# Mutating a nanobody against Luteimonas elongation factor Tu

The target was elongation factor Tu from Luteimonas, possibly a single domain of it.

Target sequence: MRADIRACVHLRAQSEGGRRSAVFNHYRPNVRFLGTDGEAVATALCALRFDAEGPVEPGSTVAAHLKCEAPVALEDGSAFVLVEGGRDVGGGVVVLPPA

Starting nanobody (numbered sequentially along the chain): QVQLQESGGGLEQAGDSLRLSCAASGLISSILIAGWFRQAPGKEREFVAYILVSEGRAYYTNSVKGRFTISRDNAKNTVYLQMNSLKPEDTAVYYCARARNFYGPRTSSLYDYWGQGTQVTVSS

All structures and binding changes here were computed predictions, and none was measured.

## Trial 1: Thr107Asn

Predicted binding by the Thr107Asn variant resembled that of the running best, at this point the starting design. In the nanobody's CDR3, Thr107 had hydrogen-bonded to the backbone of target Thr36. Asn bonded to the backbone of neighboring Asp37 instead and lay against that residue. Trading one bond to this loop for another apparently gained nothing, and Thr stayed.

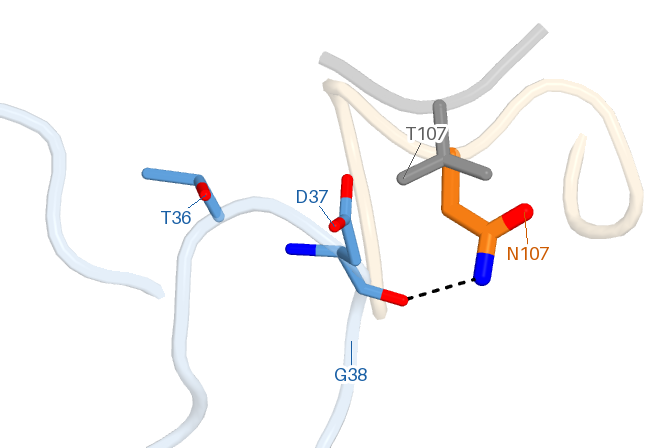
Thr107Asn near Thr36, Asp37 and Gly38, with the old side chain gray, the new one orange and target residues blue. Dashes in these pictures mark polar contacts in a single prediction; a bond that most other predictions lack is treated as absent in the text.

## Trial 2: Tyr103Thr + Thr107Val

Given Tyr103Thr + Thr107Val, the variant was expected to bind better than the running best. In CDR3, Tyr103 had touched target Val81 and hydrogen-bonded to Asp88, whereas the smaller Thr met Leu34. Val107, shaped like Thr but lacking its hydroxyl, gave up the bond to target Thr36 and rested against Asp37. Neither original hydrogen bond seemed essential, though the gain could not be assigned to either mutation. Both were carried forward.

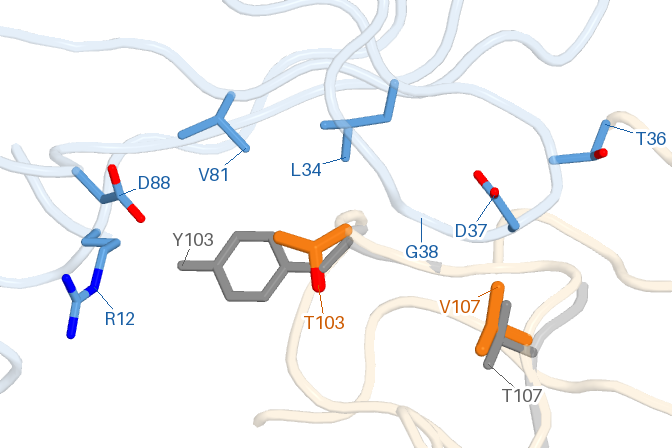
Tyr103Thr + Thr107Val with target Leu34, Thr36, Asp37, Val81 and Asp88.

## Trial 3: Phe102Trp

It seemed that Phe102Trp left predicted affinity far lower. Phe102 in CDR3 had lain across target strand residues Cys8, His10, Gly91, Gly92 and Val93. Glycines have no side chain, so they can let a flat ring settle close to the backbone. With Trp, the nanobody could not be placed reliably, so its contacts were unknown. The larger ring may not have fitted, and Phe was retained.

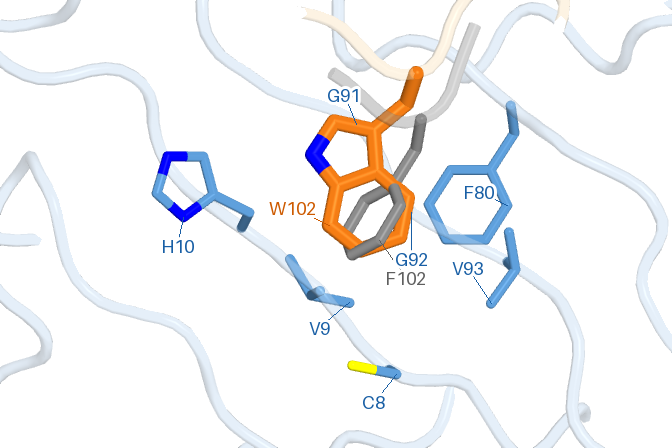
Phe102Trp with target Cys8, His10, Gly91, Gly92 and Val93.

## Trial 4: Arg57Trp

The predicted outcome of Arg57Trp for target engagement was a large loss. Arg57 in CDR2 had formed a salt bridge with target Asp76, leaned against Val95 and hydrogen-bonded to the Leu96 backbone. The Trp variant gave no trustworthy binding arrangement. A rigid, neutral ring presumably could not replace a long, flexible side chain with a charged tip, and the mutation was dropped.

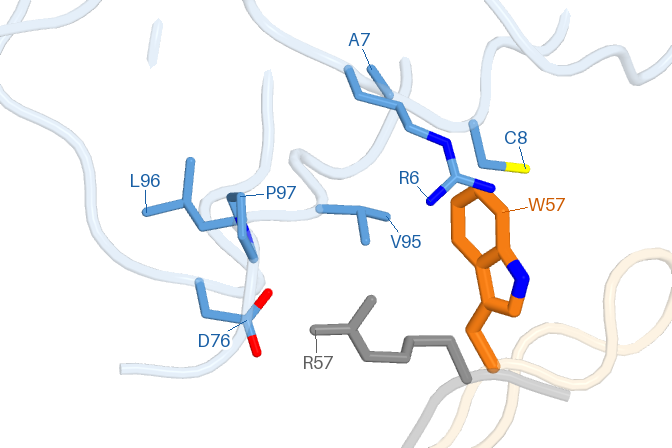
Arg57Trp with target Asp76, Val95 and Leu96.

## Trial 5: Tyr59His

Modelled binding by the Tyr59His variant was about level with that of the running best. Tyr59 in CDR2 had contacted target Asp76 and Gly77, with hydrogen bonds to Asp76 and the Val94 backbone. His kept only the contact with Asp76. Losing those bonds at so little cost suggested that they had contributed little overall. Tyr remained for the next trial.

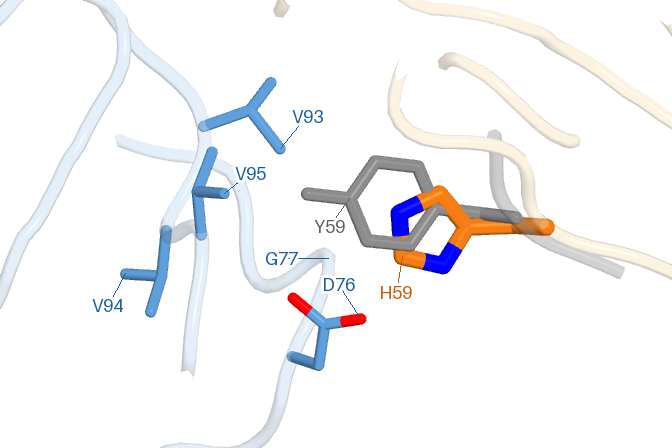
Tyr59His with target Asp76, Gly77 and Val94.

## Trial 6: Tyr59Phe

With Tyr59Phe, the variant was expected to surpass the running best in binding the target. Removing the hydroxyl ended the hydrogen bonds to target Asp76 and Val94, but the ring still covered Asp76 and Gly77 and now also met Val93. A polar group must shed water to enter an interface, and its new bonds do not always repay that cost. This spot appeared to suit a nonpolar ring, and Phe59 joined the running best.

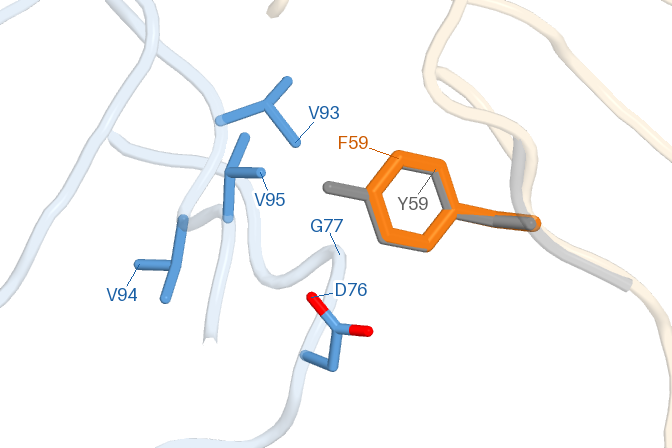
Tyr59Phe with target Asp76, Gly77, Val93 and Val94.

## Trial 7: Arg57Gly

Arg57Gly appeared to leave predicted affinity lower. Without a side chain, this CDR2 position lost the salt bridge to target Asp76 and its hold on Val95 and Leu96. Nanobody Phe102 picked up a contact with target Val9, which evidently did not compensate. Since Gly adds no bulk, the result suggested that Arg's own interactions mattered, and Arg was kept.

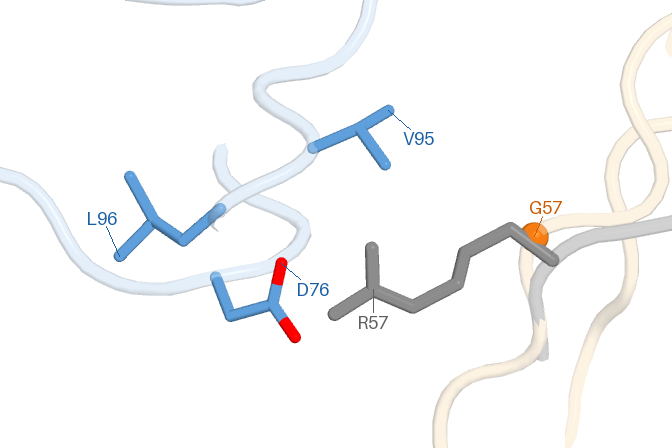
Arg57Gly with target Asp76, Val95 and Leu96.

## Trial 8: Thr103Arg

The computed outcome of Thr103Arg was an improvement in binding. In the running best, this short CDR3 side chain had only grazed target Leu34, Gly38, Ala79, Val81 and Asp88. Arg reached far enough to lie against Val81 and form a salt bridge with Asp88. Its hydrocarbon stem and positive tip plausibly matched a nonpolar residue next to an acidic one. Arg103 was carried forward.

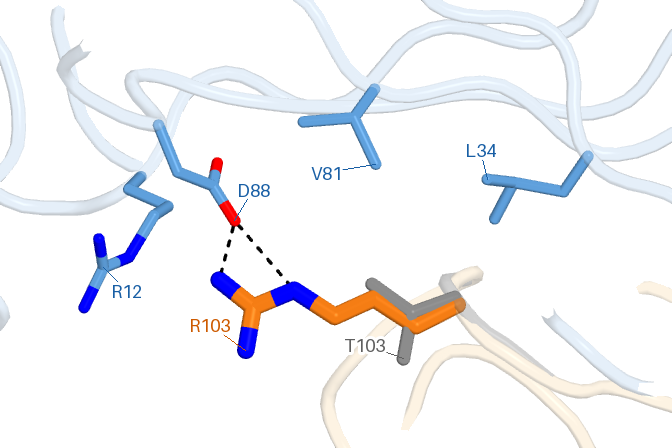
Thr103Arg with target Leu34, Val81 and Asp88.

## Trial 9: Phe59Tyr + Val107Thr

Predicted binding by the Phe59Tyr + Val107Thr variant trailed far behind that of the running best. Both mutations restored starting residues. Tyr59 regained its hydrogen bond to target Asp76 but lacked Phe's contact with Val93, while Thr107 only brushed the loop where Val had met Asp37. In CDR3, Pro105 also lost target Ala79, and Arg106 lost target Thr36. The result agreed with the earlier preference for Phe, though the two effects could not be separated. Neither reversion was kept.

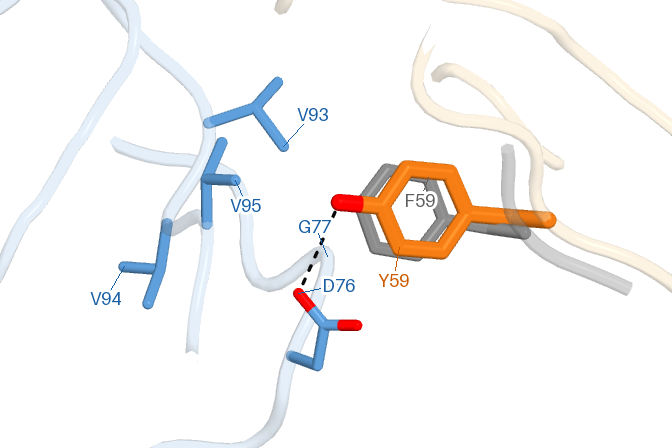
Phe59Tyr with target Asp76, Gly77 and Val93.

## Trial 10: Ser54Ile + Phe59Lys

Given Ser54Ile + Phe59Lys, the variant was expected to fall far short of the running best in binding. In CDR2, Ser54 had only skimmed target Cys8 and Thr61, while Phe59 had covered Asp76, Gly77 and Val93. The modelled complex was too uncertain to show what either replacement did. Added bulk at 54, the lost ring at 59 or both could have been responsible, and the pair was discarded.

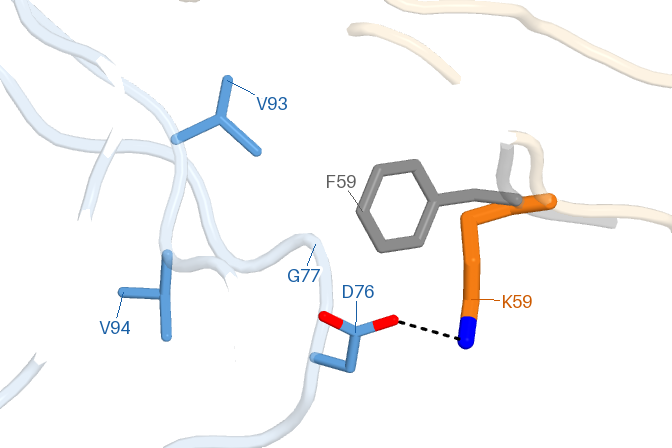
Phe59Lys with target Asp76, Gly77 and Val93.

## Trial 11: Phe59Lys

Phe59Lys alone seemed to leave predicted affinity much lower. Lys formed a salt bridge with target Asp76 but gave up Gly77 and Val93. Nanobody Tyr50 lost its hydrogen bond to the Gly77 backbone and Pro105 lost target Ala79, although Arg103 gained target Leu34. Pairing charges was apparently a poor substitute for the ring, perhaps because Arg57 already served Asp76. Lys could thus account for the previous loss, leaving the effect of Ile54 unknown. Phe stayed.

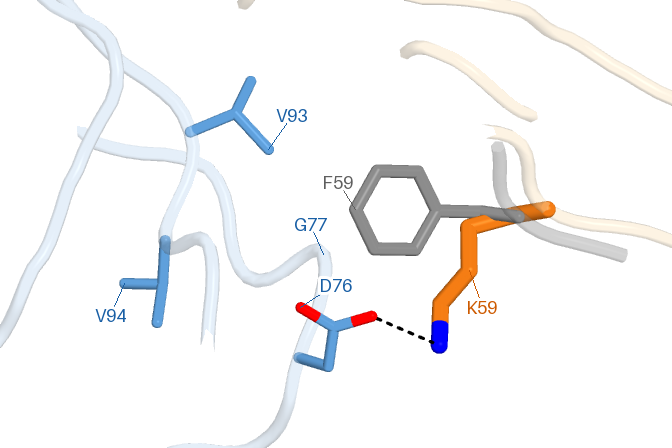
Phe59Lys, as a single mutation, with target Asp76, Gly77 and Val93.

## Trial 12: Phe59His + Val107Asn

For target engagement, the predicted outcome of Phe59His + Val107Asn was a large loss. His59 touched target Asp76 without reaching Gly77 or Val93, and Asn107 kept the Asp37 contact while bonding to its backbone. Nanobody Arg106 lost target Thr36, and Arg103 gained target Leu34. Each residue had looked neutral earlier, but against Tyr59 and Thr107. Here they displaced Phe and Val, so the comparison was probably tougher. Neither was adopted.

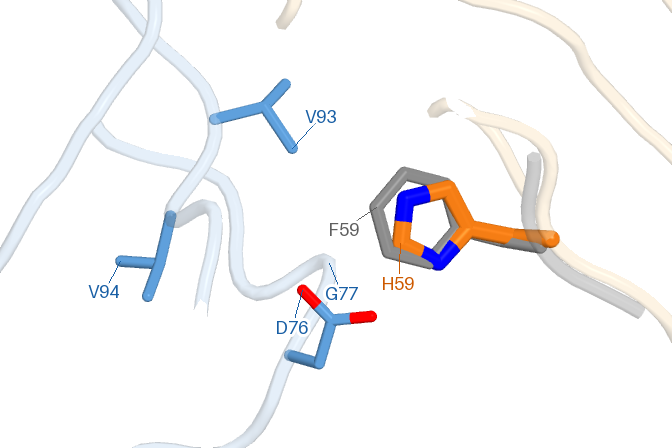
Phe59His with target Asp76, Gly77 and Val93.

## Trial 13: Arg57Val

Computed binding by the Arg57Val variant was far weaker than that of the running best. Val preserved the contact with target Val95 but could supply neither the Asp76 salt bridge nor the Leu96 backbone bond. Together with Trp and Gly, this pointed to a need for Arg's charged, hydrogen-bonding tip, and Arg stayed. The contacts did not explain why Val fared worse than Gly.

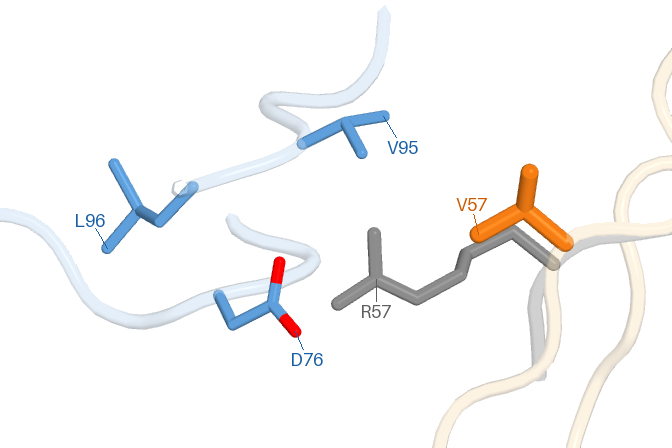
Arg57Val with target Asp76, Val95 and Leu96.

## Trial 14: Ser54His

With Ser54His, the variant was expected to roughly equal the running best in binding. Ser had made only glancing contact with target Cys8 and Thr61, and His settled against Thr61. This CDR2 position seemed to lie at the rim of the interface, with room for a larger residue but little reward for it. Ser was left in place.

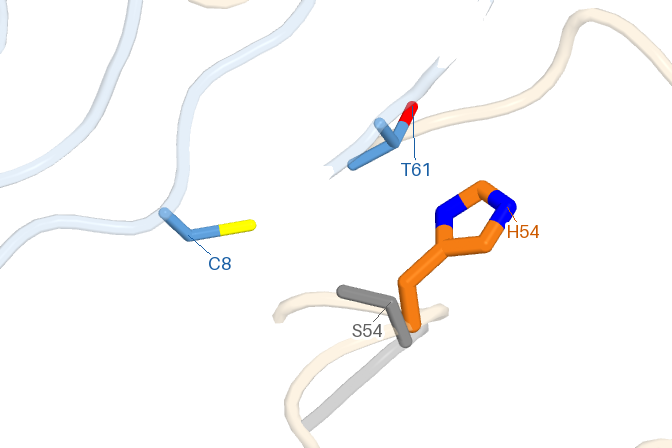
Ser54His with target Cys8 and Thr61.

## Trial 15: Pro105Leu

Pro105Leu appeared to leave predicted affinity far lower. Pro105 in CDR3 had rested on target Ala79, and Leu kept that contact while adding Val93, so the contacts did not explain the loss. Proline restricts the backbone and may have held CDR3 in a shape that positioned Phe102 and Arg103. It was retained.

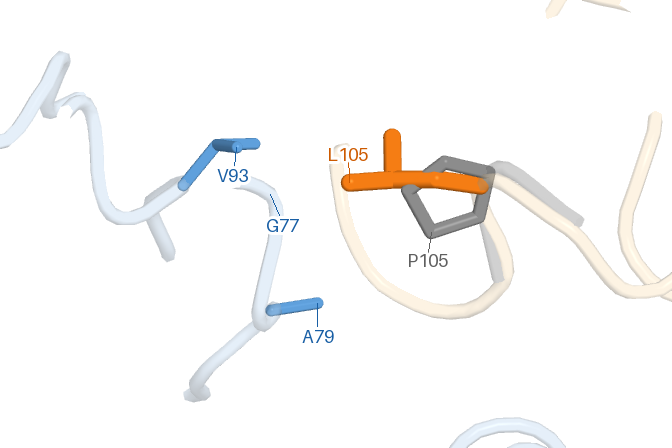
Pro105Leu with target Ala79 and Val93.

## Trial 16: Phe59Asn

The modelled outcome of Phe59Asn was a loss of binding. Asn hydrogen-bonded to target Asp76 but no longer covered the surface that Phe had. Nanobody Tyr50 and Arg106 let go of target Gly77 and Thr36, respectively, while Arg103 gained target Leu34 and Pro105 gained target Val93. Once again, a polar link to Asp76 seemed worth less than the nonpolar ring, and Phe was kept.

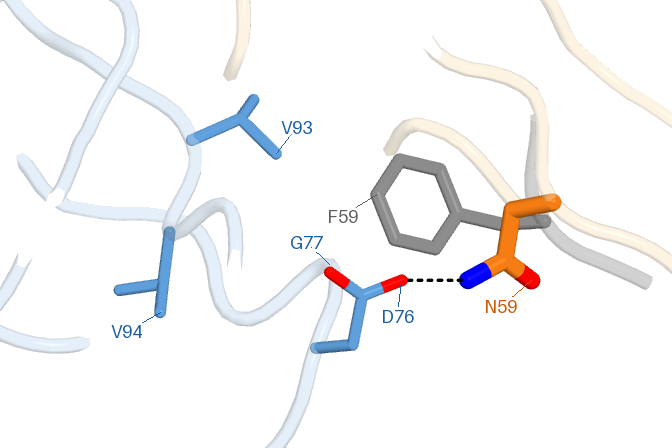
Phe59Asn with target Asp76, Gly77 and Val93.

## Trial 17: Glu55Asp + Phe59Tyr

Predicted binding by the Glu55Asp + Phe59Tyr variant fell well below that of the running best. Glu55 in CDR2 had lain against target Cys8, and the shorter Asp made no lasting contact. Tyr59 still touched target Asp76 and Gly77 but missed Val93. Tyr had already ranked below Phe, so the cost of shortening residue 55 remained unclear. Both mutations were set aside.

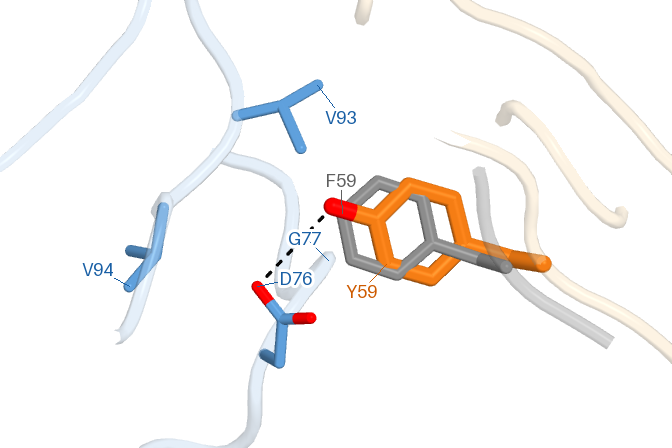
Phe59Tyr with target Asp76, Gly77 and Val93.

## Trial 18: Glu55Tyr + Arg106Tyr

Given Glu55Tyr + Arg106Tyr, the variant was expected to bind less well than the running best. Tyr55 kept the contact with target Cys8 and added Val95. In CDR3, Tyr106 kept target Thr36 and added a hydrogen bond to the Gly77 backbone. These gains offered no explanation for the decline. Removing the two charges or accommodating two rings may have carried a cost, but neither mutation was tested alone, and neither was kept.

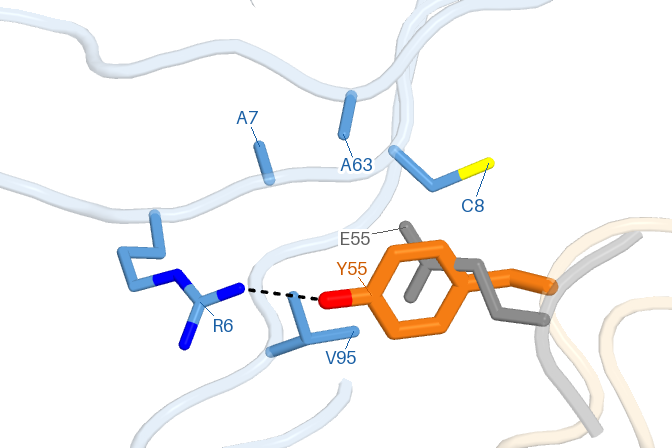
Glu55Tyr with target Cys8 and Val95.

## The best design and what the target wants

The overall best came from trial 8. It carried Tyr59Phe + Tyr103Arg + Thr107Val relative to the starting nanobody and was predicted to bind far better, with a confidently modelled interface.

Final sequence: QVQLQESGGGLEQAGDSLRLSCAASGLISSILIAGWFRQAPGKEREFVAYILVSEGRAFYTNSVKGRFTISRDNAKNTVYLQMNSLKPEDTAVYYCARARNFRGPRVSSLYDYWGQGTQVTVSS

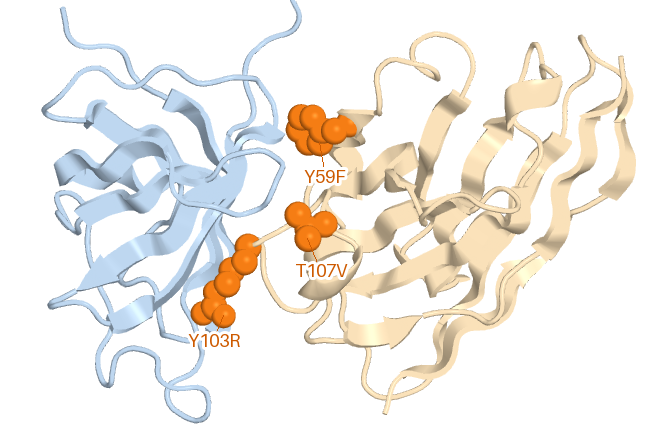
The whole final complex, with the target pale blue, the nanobody pale orange and side chains that differ from the start as orange spheres.

The predictions favored two nonpolar rings on the nanobody: Phe102 across target Cys8, His10 and Gly91 to Val93, and Phe59 over target Asp76, Gly77 and Val93. They also favored long, positive side chains reaching the target's acids, with Arg57 at Asp76 and Arg103 at Asp88. Pro was preferred to Leu at 105, possibly for loop shape. Val107 beside target Asp37 belonged to the best combination, although its own contribution was never isolated.

Nanobody Leu32, Tyr50, Leu52 and Arg100 contacted target His10, Gly77, Val93 and Glu16, respectively, but were never varied. Position 54 tolerated His, while Glu55 and Arg106 were changed only alongside other mutations.

The predictions argued against enlarging Phe102 to Trp, replacing Arg57 with a neutral residue, or putting a polar or charged side chain at 59. Extra contacts alone did not ensure better predicted binding, particularly when they came at the expense of a well-seated ring or the proline in CDR3.